Redesigning a nanobody against the J domain of DnaJ homolog subfamily C member 11

Our target is the J domain of mouse DnaJ homolog subfamily C member 11. J domains are best known for the His-Pro-Asp motif through which they stimulate Hsp70 chaperones; here that motif is His29, Pro30 and Asp31.

Target sequence: DYYSLLNVRREASSEELKAAYRRLCMLYHPDKHRDPELKSQAERLFNLVHQAYEVLSDPQTRAIYDIYG

The starting binder is a nanobody, a single antibody domain that mostly grips with three loops, CDR1, CDR2 and CDR3. Residues are numbered straight along each chain as shown, not by an antibody scheme.

Starting design: QVQLQESGGGLVQAGGSLRLSCTTSGLTSNSIGLSWFRQAPGEEREFVGAILWRVGLTDYADSVKGRFTISRDNAKNTFYLQMNSLKTEDTAVYYCAARVFNRGSGYYSYTYWGQGTQVTVSS

Here is the predicted structure of the unmutated complex.
Amino acid sequence: DYYSLLNVRREASSEELKAAYRRLCMLYHPDKHRDPELKSQAERLFNLVHQAYEVLSDPQTRAIYDIYG
Amino acid sequence: QVQLQESGGGLVQAGGSLRLSCTTSGLTSNSIGLSWFRQAPGEEREFVGAILWRVGLTDYADSVKGRFTISRDNAKNTFYLQMNSLKTEDTAVYYCAARVFNRGSGYYSYTYWGQGTQVTVSS
Repeated sequence: DYYSLLNVRREASSEELKAAYRRLCMLYHPDKHRDPELKSQAERLFNLVHQAYEVLSDPQTRAIYDIYG
Repeated sequence: QVQLQESGGGLVQAGGSLRLSCTTSGLTSNSIGLSWFRQAPGEEREFVGAILWRVGLTDYADSVKGRFTISRDNAKNTFYLQMNSLKTEDTAVYYCAARVFNRGSGYYSYTYWGQGTQVTVSS
């Protein structure tokens, strides 16, 4: 669930979505990690978080996601 | 398809300043960030800083924070690394790298690298 990936409620505003995305990007940015295992884990989460934000940040794709998943 | 070209490297005295450029082509709405890295001989490639321009995020390694600044000139498809108060420890080949999200299968991203530009800081 995209809302769970961003650690926000389903009712999150655009501002709340952006703030959550910024925080998670800072935490999981793969380029900042030197340990290969942590880098790989961060990269997986970073990519999932980015995809969630791409869908939820656009009102049209968010509305579609909310109906069909 | 994404191409990156660094320039602006050279020899500079400690305490000086230098601005590196990263000219880009092929970046799209799928491009999520640009990072600068550096590598000294015999060392692992080291993160310097990143810009995620869509969300107004910049972040820097502790070793350069307060001295280096990343900026973007969207009109010229160019990113800059402004390096101030340079130290001999900053001597390295500097690389820019772009992370591009693939909207196809698998929820993944790719990193494209430039060829690097040498920065030498003399005492």

Nothing here has been tested at the bench: the structures and the effects on binding are all computed by a predictive model.

Let's look at how the starting design sits. It covers a mostly helical face of the target. In CDR1, the binder's Ile32 packs against the target's Phe46 and His50, while Ser35 hydrogen-bonds to Asp31. In CDR2, Leu52 lies against Cys25, His29 and Phe46, Val55 reaches Lys18, Tyr21, Arg22 and Tyr53, Leu57 touches Met26, and Asp59 forms a salt bridge with Lys32. In CDR3, Arg99 pairs with two acids, Asp31 and Glu43, and Arg103 pairs with Glu54. Phe101 meets His50, Tyr107 meets Gln51, and Ser109 hydrogen-bonds to Asn47. Two framework residues, Phe37 and Phe47, rest near Asp31.

Each candidate below edits the best design so far, which I'll call the running best.

1. The first candidate carries two edits, L52A in CDR2 and Y107H in CDR3. In the starting design, the binder's Leu52 packs on the target's Cys25, His29 and Phe46, and Tyr107 packs on Gln51. With L52A and Y107H, the overall complex is predicted to be more loosely bound, so the starting design stays the running best. The model doesn't settle on a placement for either new residue, so there are no new contacts to read. Alanine offers much less nonpolar surface than leucine, which may be part of the reason, but the two edits can't be separated.

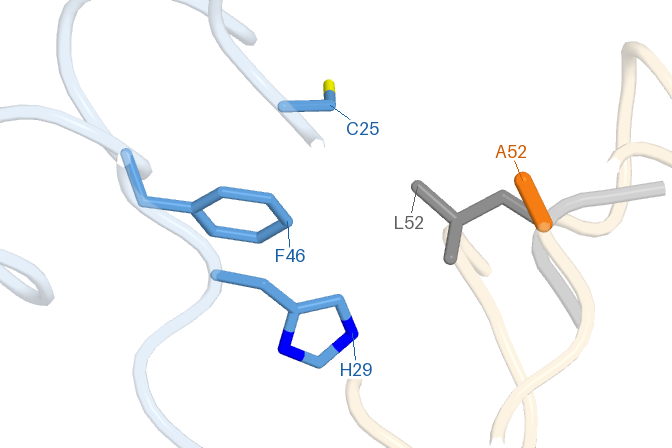
Close-up of L52A laid onto the earlier design's pose, with the old side chain gray, the new one orange, and the target's Cys25, His29 and Phe46 blue. The close-ups each come from a single predicted structure, whose polar contacts are dashed; the description keeps to bonds found in a majority of the models.

2. Next come L57E in CDR2 and Y107E in CDR3. The binder's Leu57 packs on the target's Met26, and Tyr107 on Gln51. When L57E and Y107E are applied, predicted contact with the target should strengthen, and this candidate becomes the running best. Glu57 keeps Met26 and adds a salt bridge with the target's Arg22, while Glu107 only grazes Asn47 and Gln51. Around them, Ala50 now packs on His29, Leu52 on Met26 and Arg54 on Glu54, though Val55 and Gly56 lose their backbone hydrogen bonds to Arg22. The new charge pair at 57 is a plausible contributor, but the edits came together.

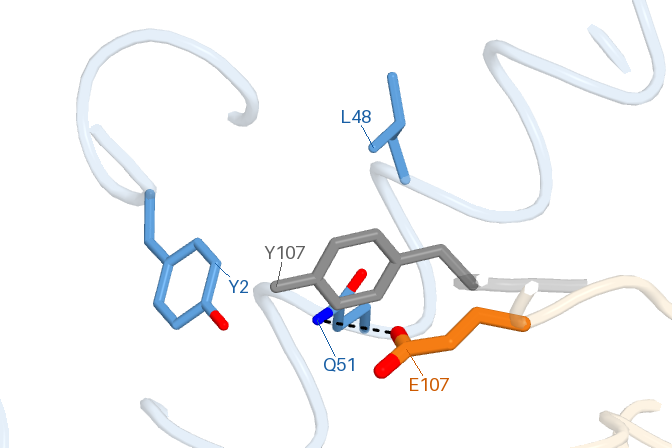
Close-up of Y107E, with the target's Tyr2, Leu48 and Gln51.

3. Now two CDR3 edits, R99N and S109N. The binder's Arg99 packs on the target's Pro30 and Phe46 and pairs with Asp31 and Glu43, although the like-charged Lys39 is close by. Ser109 hydrogen-bonds to Glu43 and Asn47. R99N and S109N, when placed in the running best, are predicted to shift binding unfavorably, and by a large margin; the running best stands. Neither asparagine gets a reliable placement. Asparagine carries no charge, so it can't replace arginine's salt bridges, and that probably matters here.

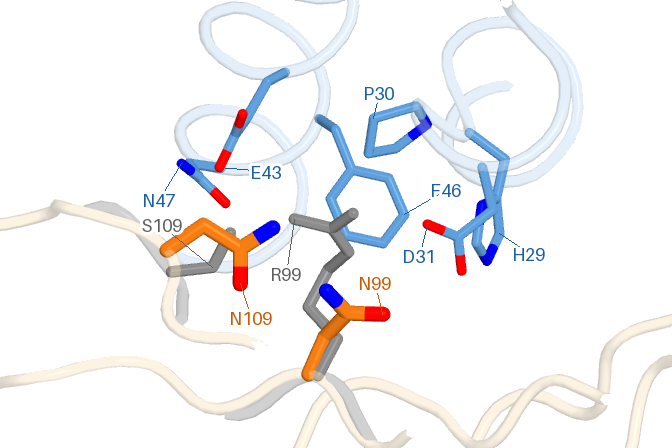
Close-up of R99N and S109N laid onto the earlier design's pose, with the target's His29, Pro30, Asp31, Glu43, Phe46 and Asn47.

4. A single edit returns to CDR3: E107G. The binder's Glu107 makes only glancing contact with the target's Asn47 and Gln51. What E107G produces, where the target is concerned, is tighter predicted binding, and the edit is carried forward. Yet Gly107 makes the same glancing contact with the same two residues. The contacts don't explain the gain; they show only that glutamate's side chain wasn't earning much here.

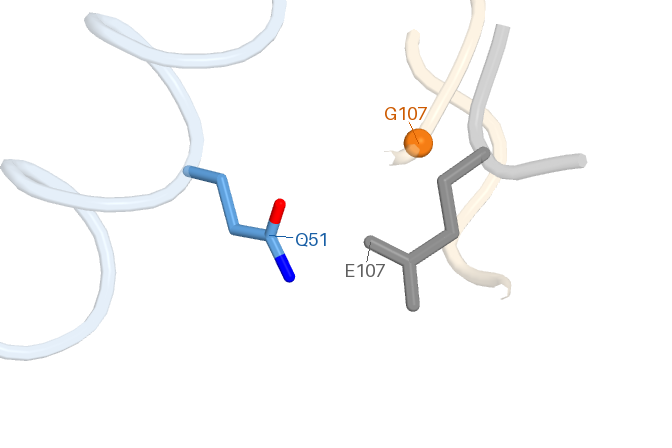
Close-up of E107G, with the target's Gln51.

5. This candidate has one CDR2 edit, A50D. The binder's Ala50 is a small residue packed on the target's His29. Predicted effect on affinity, A50D: strongly detrimental. The running best is unchanged. The model finds no dependable position for Asp50. A likely reason is that a larger, charged side chain suits this spot less well than a small nonpolar one.

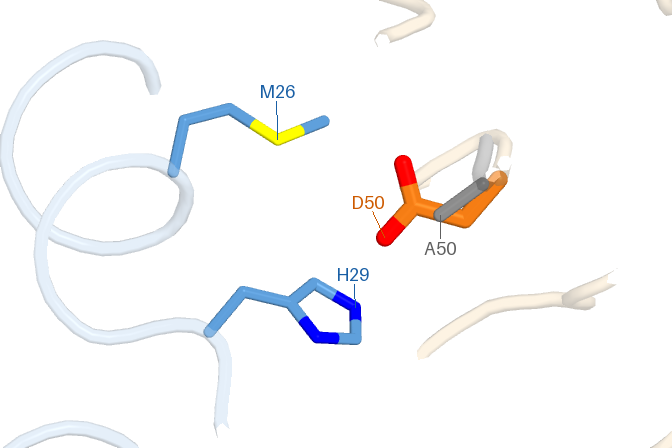
Close-up of A50D laid onto the earlier design's pose, with the target's Met26 and His29.

6. Two CDR2 edits come together, L52N and R54P. The binder's Leu52 packs on the target's Cys25 and Met26, and Arg54 packs on Tyr53 and Glu54 while forming a salt bridge with Glu54. Following L52N and R54P, this binder is expected to bind the target much more weakly, and it is set aside. Neither replacement is placed with confidence. Asparagine is polar where leucine was greasy, and proline has no charge to offer Glu54, so either edit could be to blame.

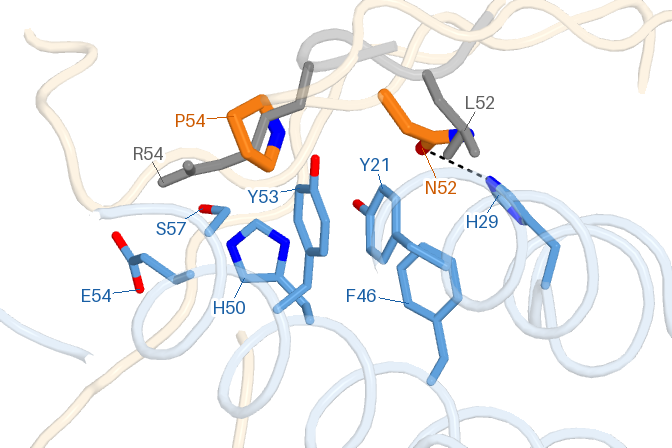
Close-up of R54P and L52N, with the target's Tyr21, His29, Phe46, His50, Tyr53, Glu54 and Ser57.

7. Here S31I in CDR1 joins D59M in CDR2. The binder's Ser31 has no lasting contact with the target, while Asp59 packs on Met26 and forms a salt bridge with Lys32. With S31I and D59M, the overall complex seems more tightly bound in the prediction, and both edits go into the running best. Met59 gives up the salt bridge but packs on Met26, His29 and Lys32, and the neighboring Leu52 now reaches Phe46. Ile31 still touches nothing steadily. Wider nonpolar packing at 59 may outweigh the lost charge pair, though the candidate doesn't isolate it.

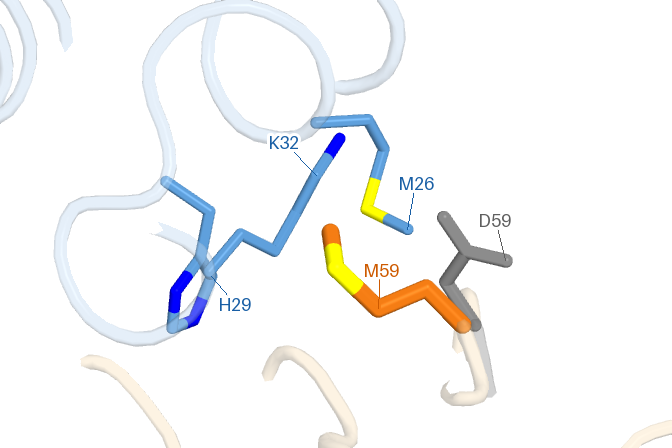
Close-up of D59M, with the target's Met26, His29 and Lys32.

8. R54L in CDR2 is paired with S109N in CDR3. The binder's Arg54 packs on the target's Tyr53 and pairs with Glu54, and Ser109 hydrogen-bonds to Glu43 and Asn47. When R54L and S109N are applied, predicted contact with the target should weaken considerably, so neither is kept. Leu54 packs on His50 and Tyr53, Val55 picks up Tyr53, and Asn109 keeps both hydrogen bonds. What is visibly missing is the salt bridge to Glu54, which uncharged leucine can't make, and that is the likeliest reason.

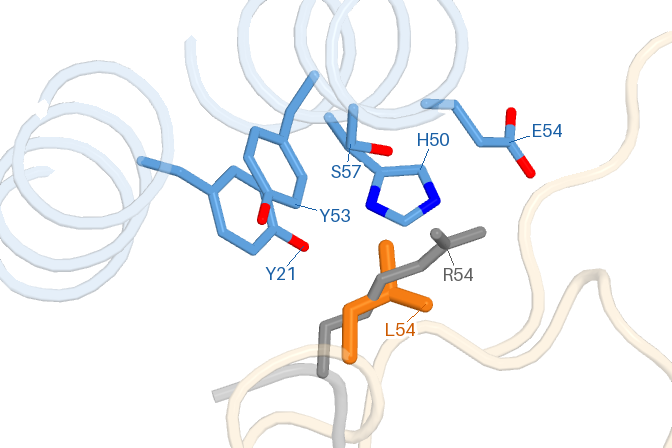
Close-up of R54L, with the target's Tyr21, His50, Tyr53, Glu54 and Ser57.

9. M59Q in CDR2 comes with S109L in CDR3. The binder's Met59 packs on the target's Met26, His29 and Lys32, and Ser109 hydrogen-bonds to Glu43 and Asn47. M59Q and S109L, when placed in the running best, are predicted to shift binding unfavorably, again by a wide margin, and the running best remains. Neither new side chain has a trustworthy pose. Leucine's side chain can't hydrogen-bond as serine's can, and glutamine is more polar than methionine; each may contribute.

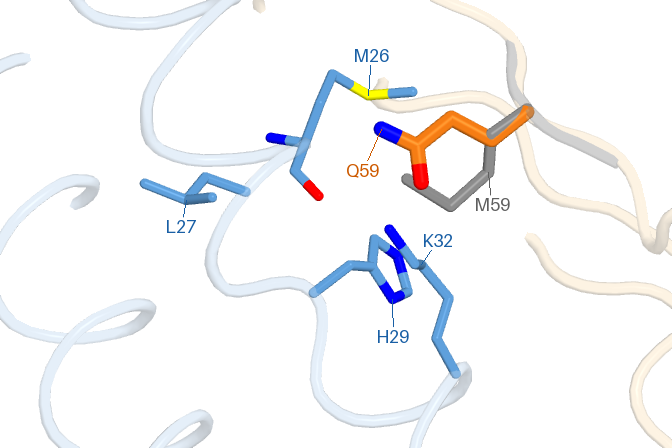
Close-up of M59Q laid onto the earlier design's pose, with the target's Met26, Leu27, His29 and Lys32.

10. S35A in CDR1 meets L52G in CDR2. The binder's Ser35 hydrogen-bonds to the target's Asp31, and Leu52 packs on Cys25, Met26 and Phe46. What S35A and L52G produce, where the target is concerned, is much weaker predicted binding; neither is carried forward. The model can't place Ala35 or Gly52 confidently. One edit removes a hydrogen-bonding side chain and the other an entire nonpolar one, so both losses are plausible causes.

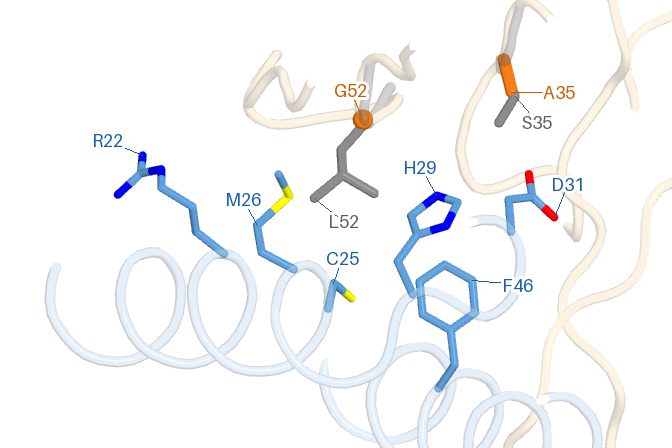
Close-up of L52G and S35A laid onto the earlier design's pose, with the target's Arg22, Cys25, Met26, His29, Asp31 and Phe46.

11. Two CDR3 edits, F101V and Y108L. The binder's Phe101 packs on the target's Asn47, His50 and Gln51, while Tyr108 just brushes Asn47. Predicted effect on affinity, F101V and Y108L: detrimental, and severely so. The running best holds. Val101 keeps His50 and Gln51 but loses Asn47, and Leu108 brushes Asn47 as before. Gly107 gains a backbone hydrogen bond to Asn47, while Arg54 no longer packs on Tyr53. Valine is smaller than phenylalanine and not aromatic, which probably costs packing.

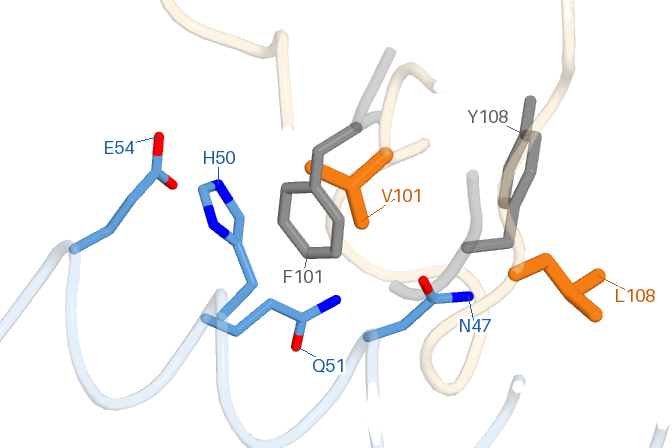
Close-up of F101V and Y108L, with the target's Asn47, His50, Gln51 and Glu54.

12. M59V in CDR2 is combined with G107Y in CDR3. The binder's Met59 packs on the target's Met26, His29 and Lys32, and Gly107 lightly touches Asn47. Following M59V and G107Y, this binder is predicted to bind the target far more weakly, and the running best stays put. Val59 keeps Met26 and Lys32 but drops His29. Tyr107 actually gains contacts, packing on Gln51 and making a backbone hydrogen bond to Asn47. Valine's smaller side chain may cover too little, but the size of the drop isn't explained by the contacts.

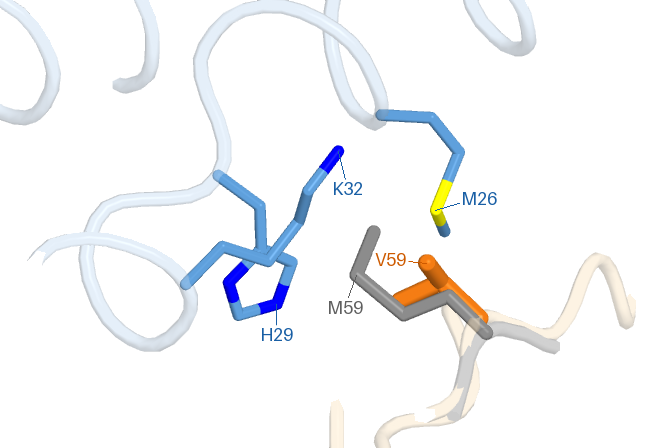
Close-up of M59V, with the target's Met26, His29 and Lys32.

13. R54G stands alone in CDR2. The binder's Arg54 packs on the target's Tyr53 and forms a salt bridge with Glu54. With R54G, the overall complex seems more loosely bound in the prediction, and the edit is dropped. Gly54 has no steady contact with the target. With no side chain, glycine offers neither charge nor packing, which fits the result.

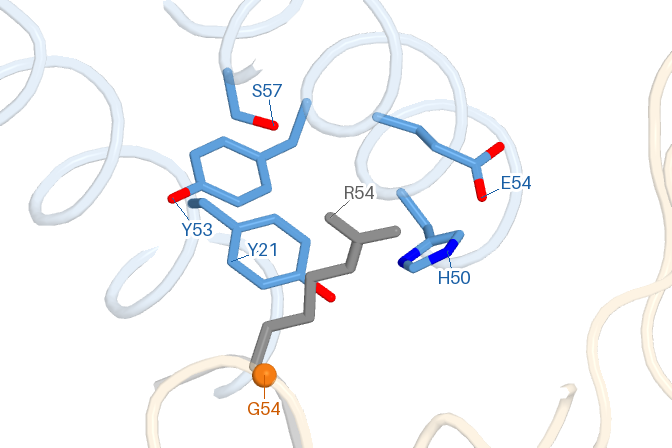
Close-up of R54G, with the target's Tyr21, His50, Tyr53, Glu54 and Ser57.

14. Another single edit, S35N in CDR1. The binder's Ser35 hydrogen-bonds to the target's Asp31. When S35N is applied, predicted contact with the target should weaken markedly, so serine stays. Asn35 still hydrogen-bonds to Asp31, but Ala50 loses His29 and Leu52 loses Phe46. Asparagine is bulkier than serine, and the extra size may disturb that neighboring packing.

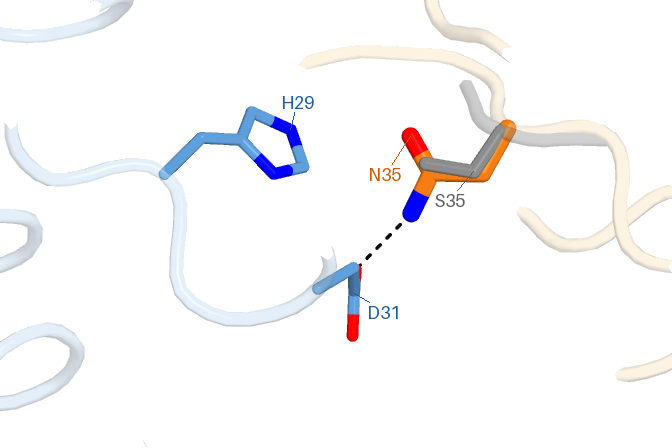
Close-up of S35N, with the target's His29 and Asp31.

15. S35K in CDR1 is joined by R99W in CDR3. The binder's Ser35 hydrogen-bonds to the target's Asp31; Arg99 packs on Pro30 and Phe46 and pairs with Asp31 and Glu43, with Lys39 nearby. S35K and R99W, when placed in the running best, are predicted to shift binding unfavorably, and heavily; neither is kept. Lys35 forms its own salt bridge with Asp31, and Trp99 packs on His29, Pro30 and Phe46. But Glu43 loses its charged partner, and Phe37, Phe47 and Ala50 each lose a contact. Tryptophan's added packing apparently doesn't make up for arginine's charge.

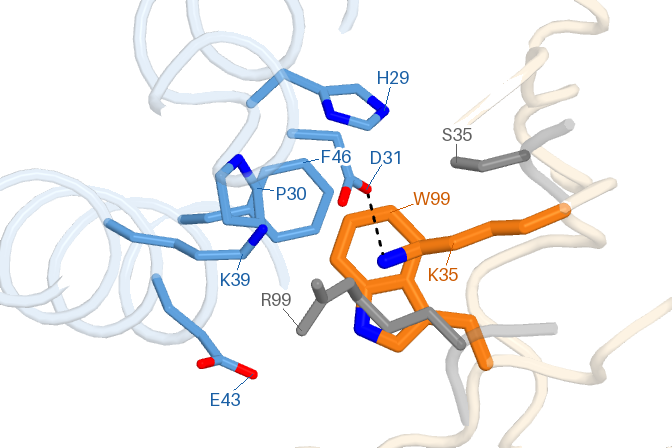
Close-up of R99W and S35K, with the target's His29, Pro30, Asp31, Lys39, Glu43 and Phe46.

16. S35Q in CDR1 comes with L52F in CDR2. The binder's Ser35 hydrogen-bonds to the target's Asp31, and Leu52 packs on Cys25, Met26 and Phe46. What S35Q and L52F produce, where the target is concerned, is far weaker predicted binding, and the running best survives. Neither residue is placed reliably. Both replacements are larger than the originals, so crowding is a reasonable guess.

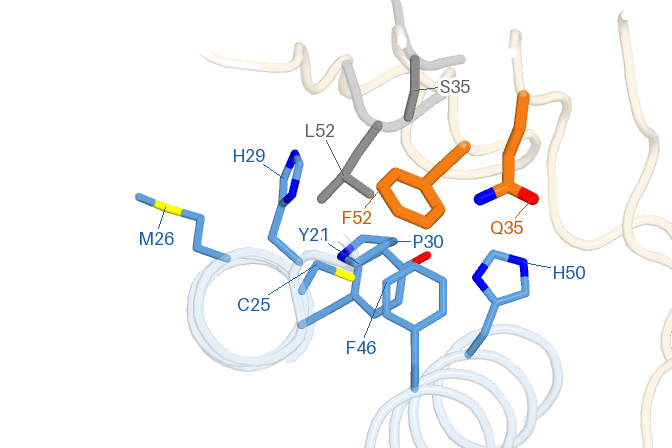
Close-up of L52F and S35Q, with the target's Tyr21, Cys25, Met26, His29, Pro30, Phe46 and His50.

17. R54N is a lone edit in CDR2. The binder's Arg54 packs on the target's Tyr53 and pairs with Glu54. Predicted effect on affinity, R54N: detrimental. The edit is not adopted. Asn54 merely skims His50. Asparagine is polar but uncharged, so the salt bridge to Glu54 goes, the likely cause.

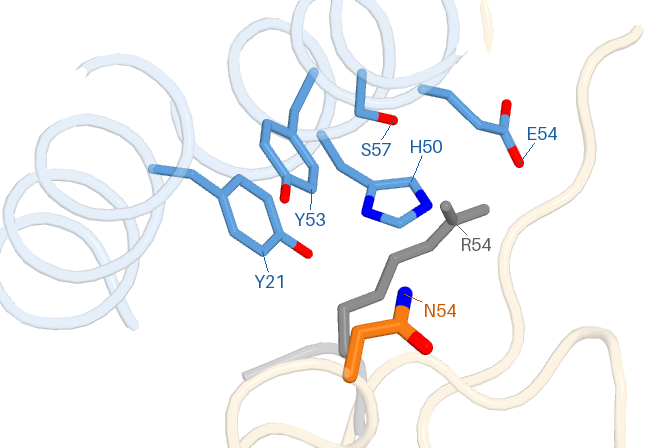
Close-up of R54N, with the target's Tyr21, His50, Tyr53, Glu54 and Ser57.

That was the last candidate. The overall best is the design that came out of the seventh, carrying S31I, L57E, D59M and Y107G relative to the start. It is predicted to bind far better than the starting design, with moderate confidence in its interface.

Final design: QVQLQESGGGLVQAGGSLRLSCTTSGLTSNIIGLSWFRQAPGEEREFVGAILWRVGETMYADSVKGRFTISRDNAKNTFYLQMNSLKTEDTAVYYCAARVFNRGSGGYSYTYWGQGTQVTVSS

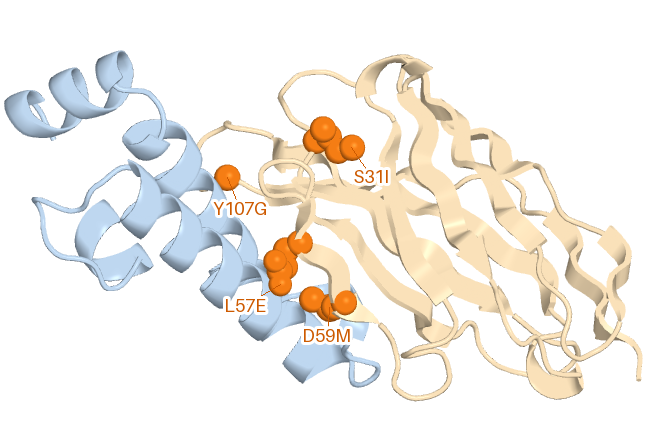
The whole final complex, target pale blue and binder pale orange, with the side chains that differ from the start as orange spheres.

So what does this target want from a binder? The predictions favor charge matched to charge at the edges. Arginine at 54 faces the target's Glu54, and glycine or asparagine alone does worse there. Arginine at 99 serves Asp31 and Glu43; asparagine and tryptophan both fare badly, though always alongside another edit. Glutamate at 57 answers Arg22, arriving in a favorable pair.

Between those charges, the predictions favor close nonpolar packing. Leucine at 52 suits Cys25, Met26 and Phe46: smaller, polar and bulkier aromatic replacements all lose, though never tested alone. Methionine at 59 looks better than aspartate, glutamine or valine, again only in combinations. Phenylalanine at 101 seems worth keeping, and position 50 wants something small and uncharged, since aspartate alone is costly.

Serine at 35 looks finely fitted to Asp31. Asparagine alone keeps the hydrogen bond and still loses heavily, so avoid adding bulk there. Serine at 109 hydrogen-bonds to Glu43 and Asn47, but its own importance is unresolved. At 107, glycine is favored over glutamate for reasons the contacts don't reveal. The broader lesson is to avoid judging an edit by its own contacts alone: what its neighbors lose can matter as much.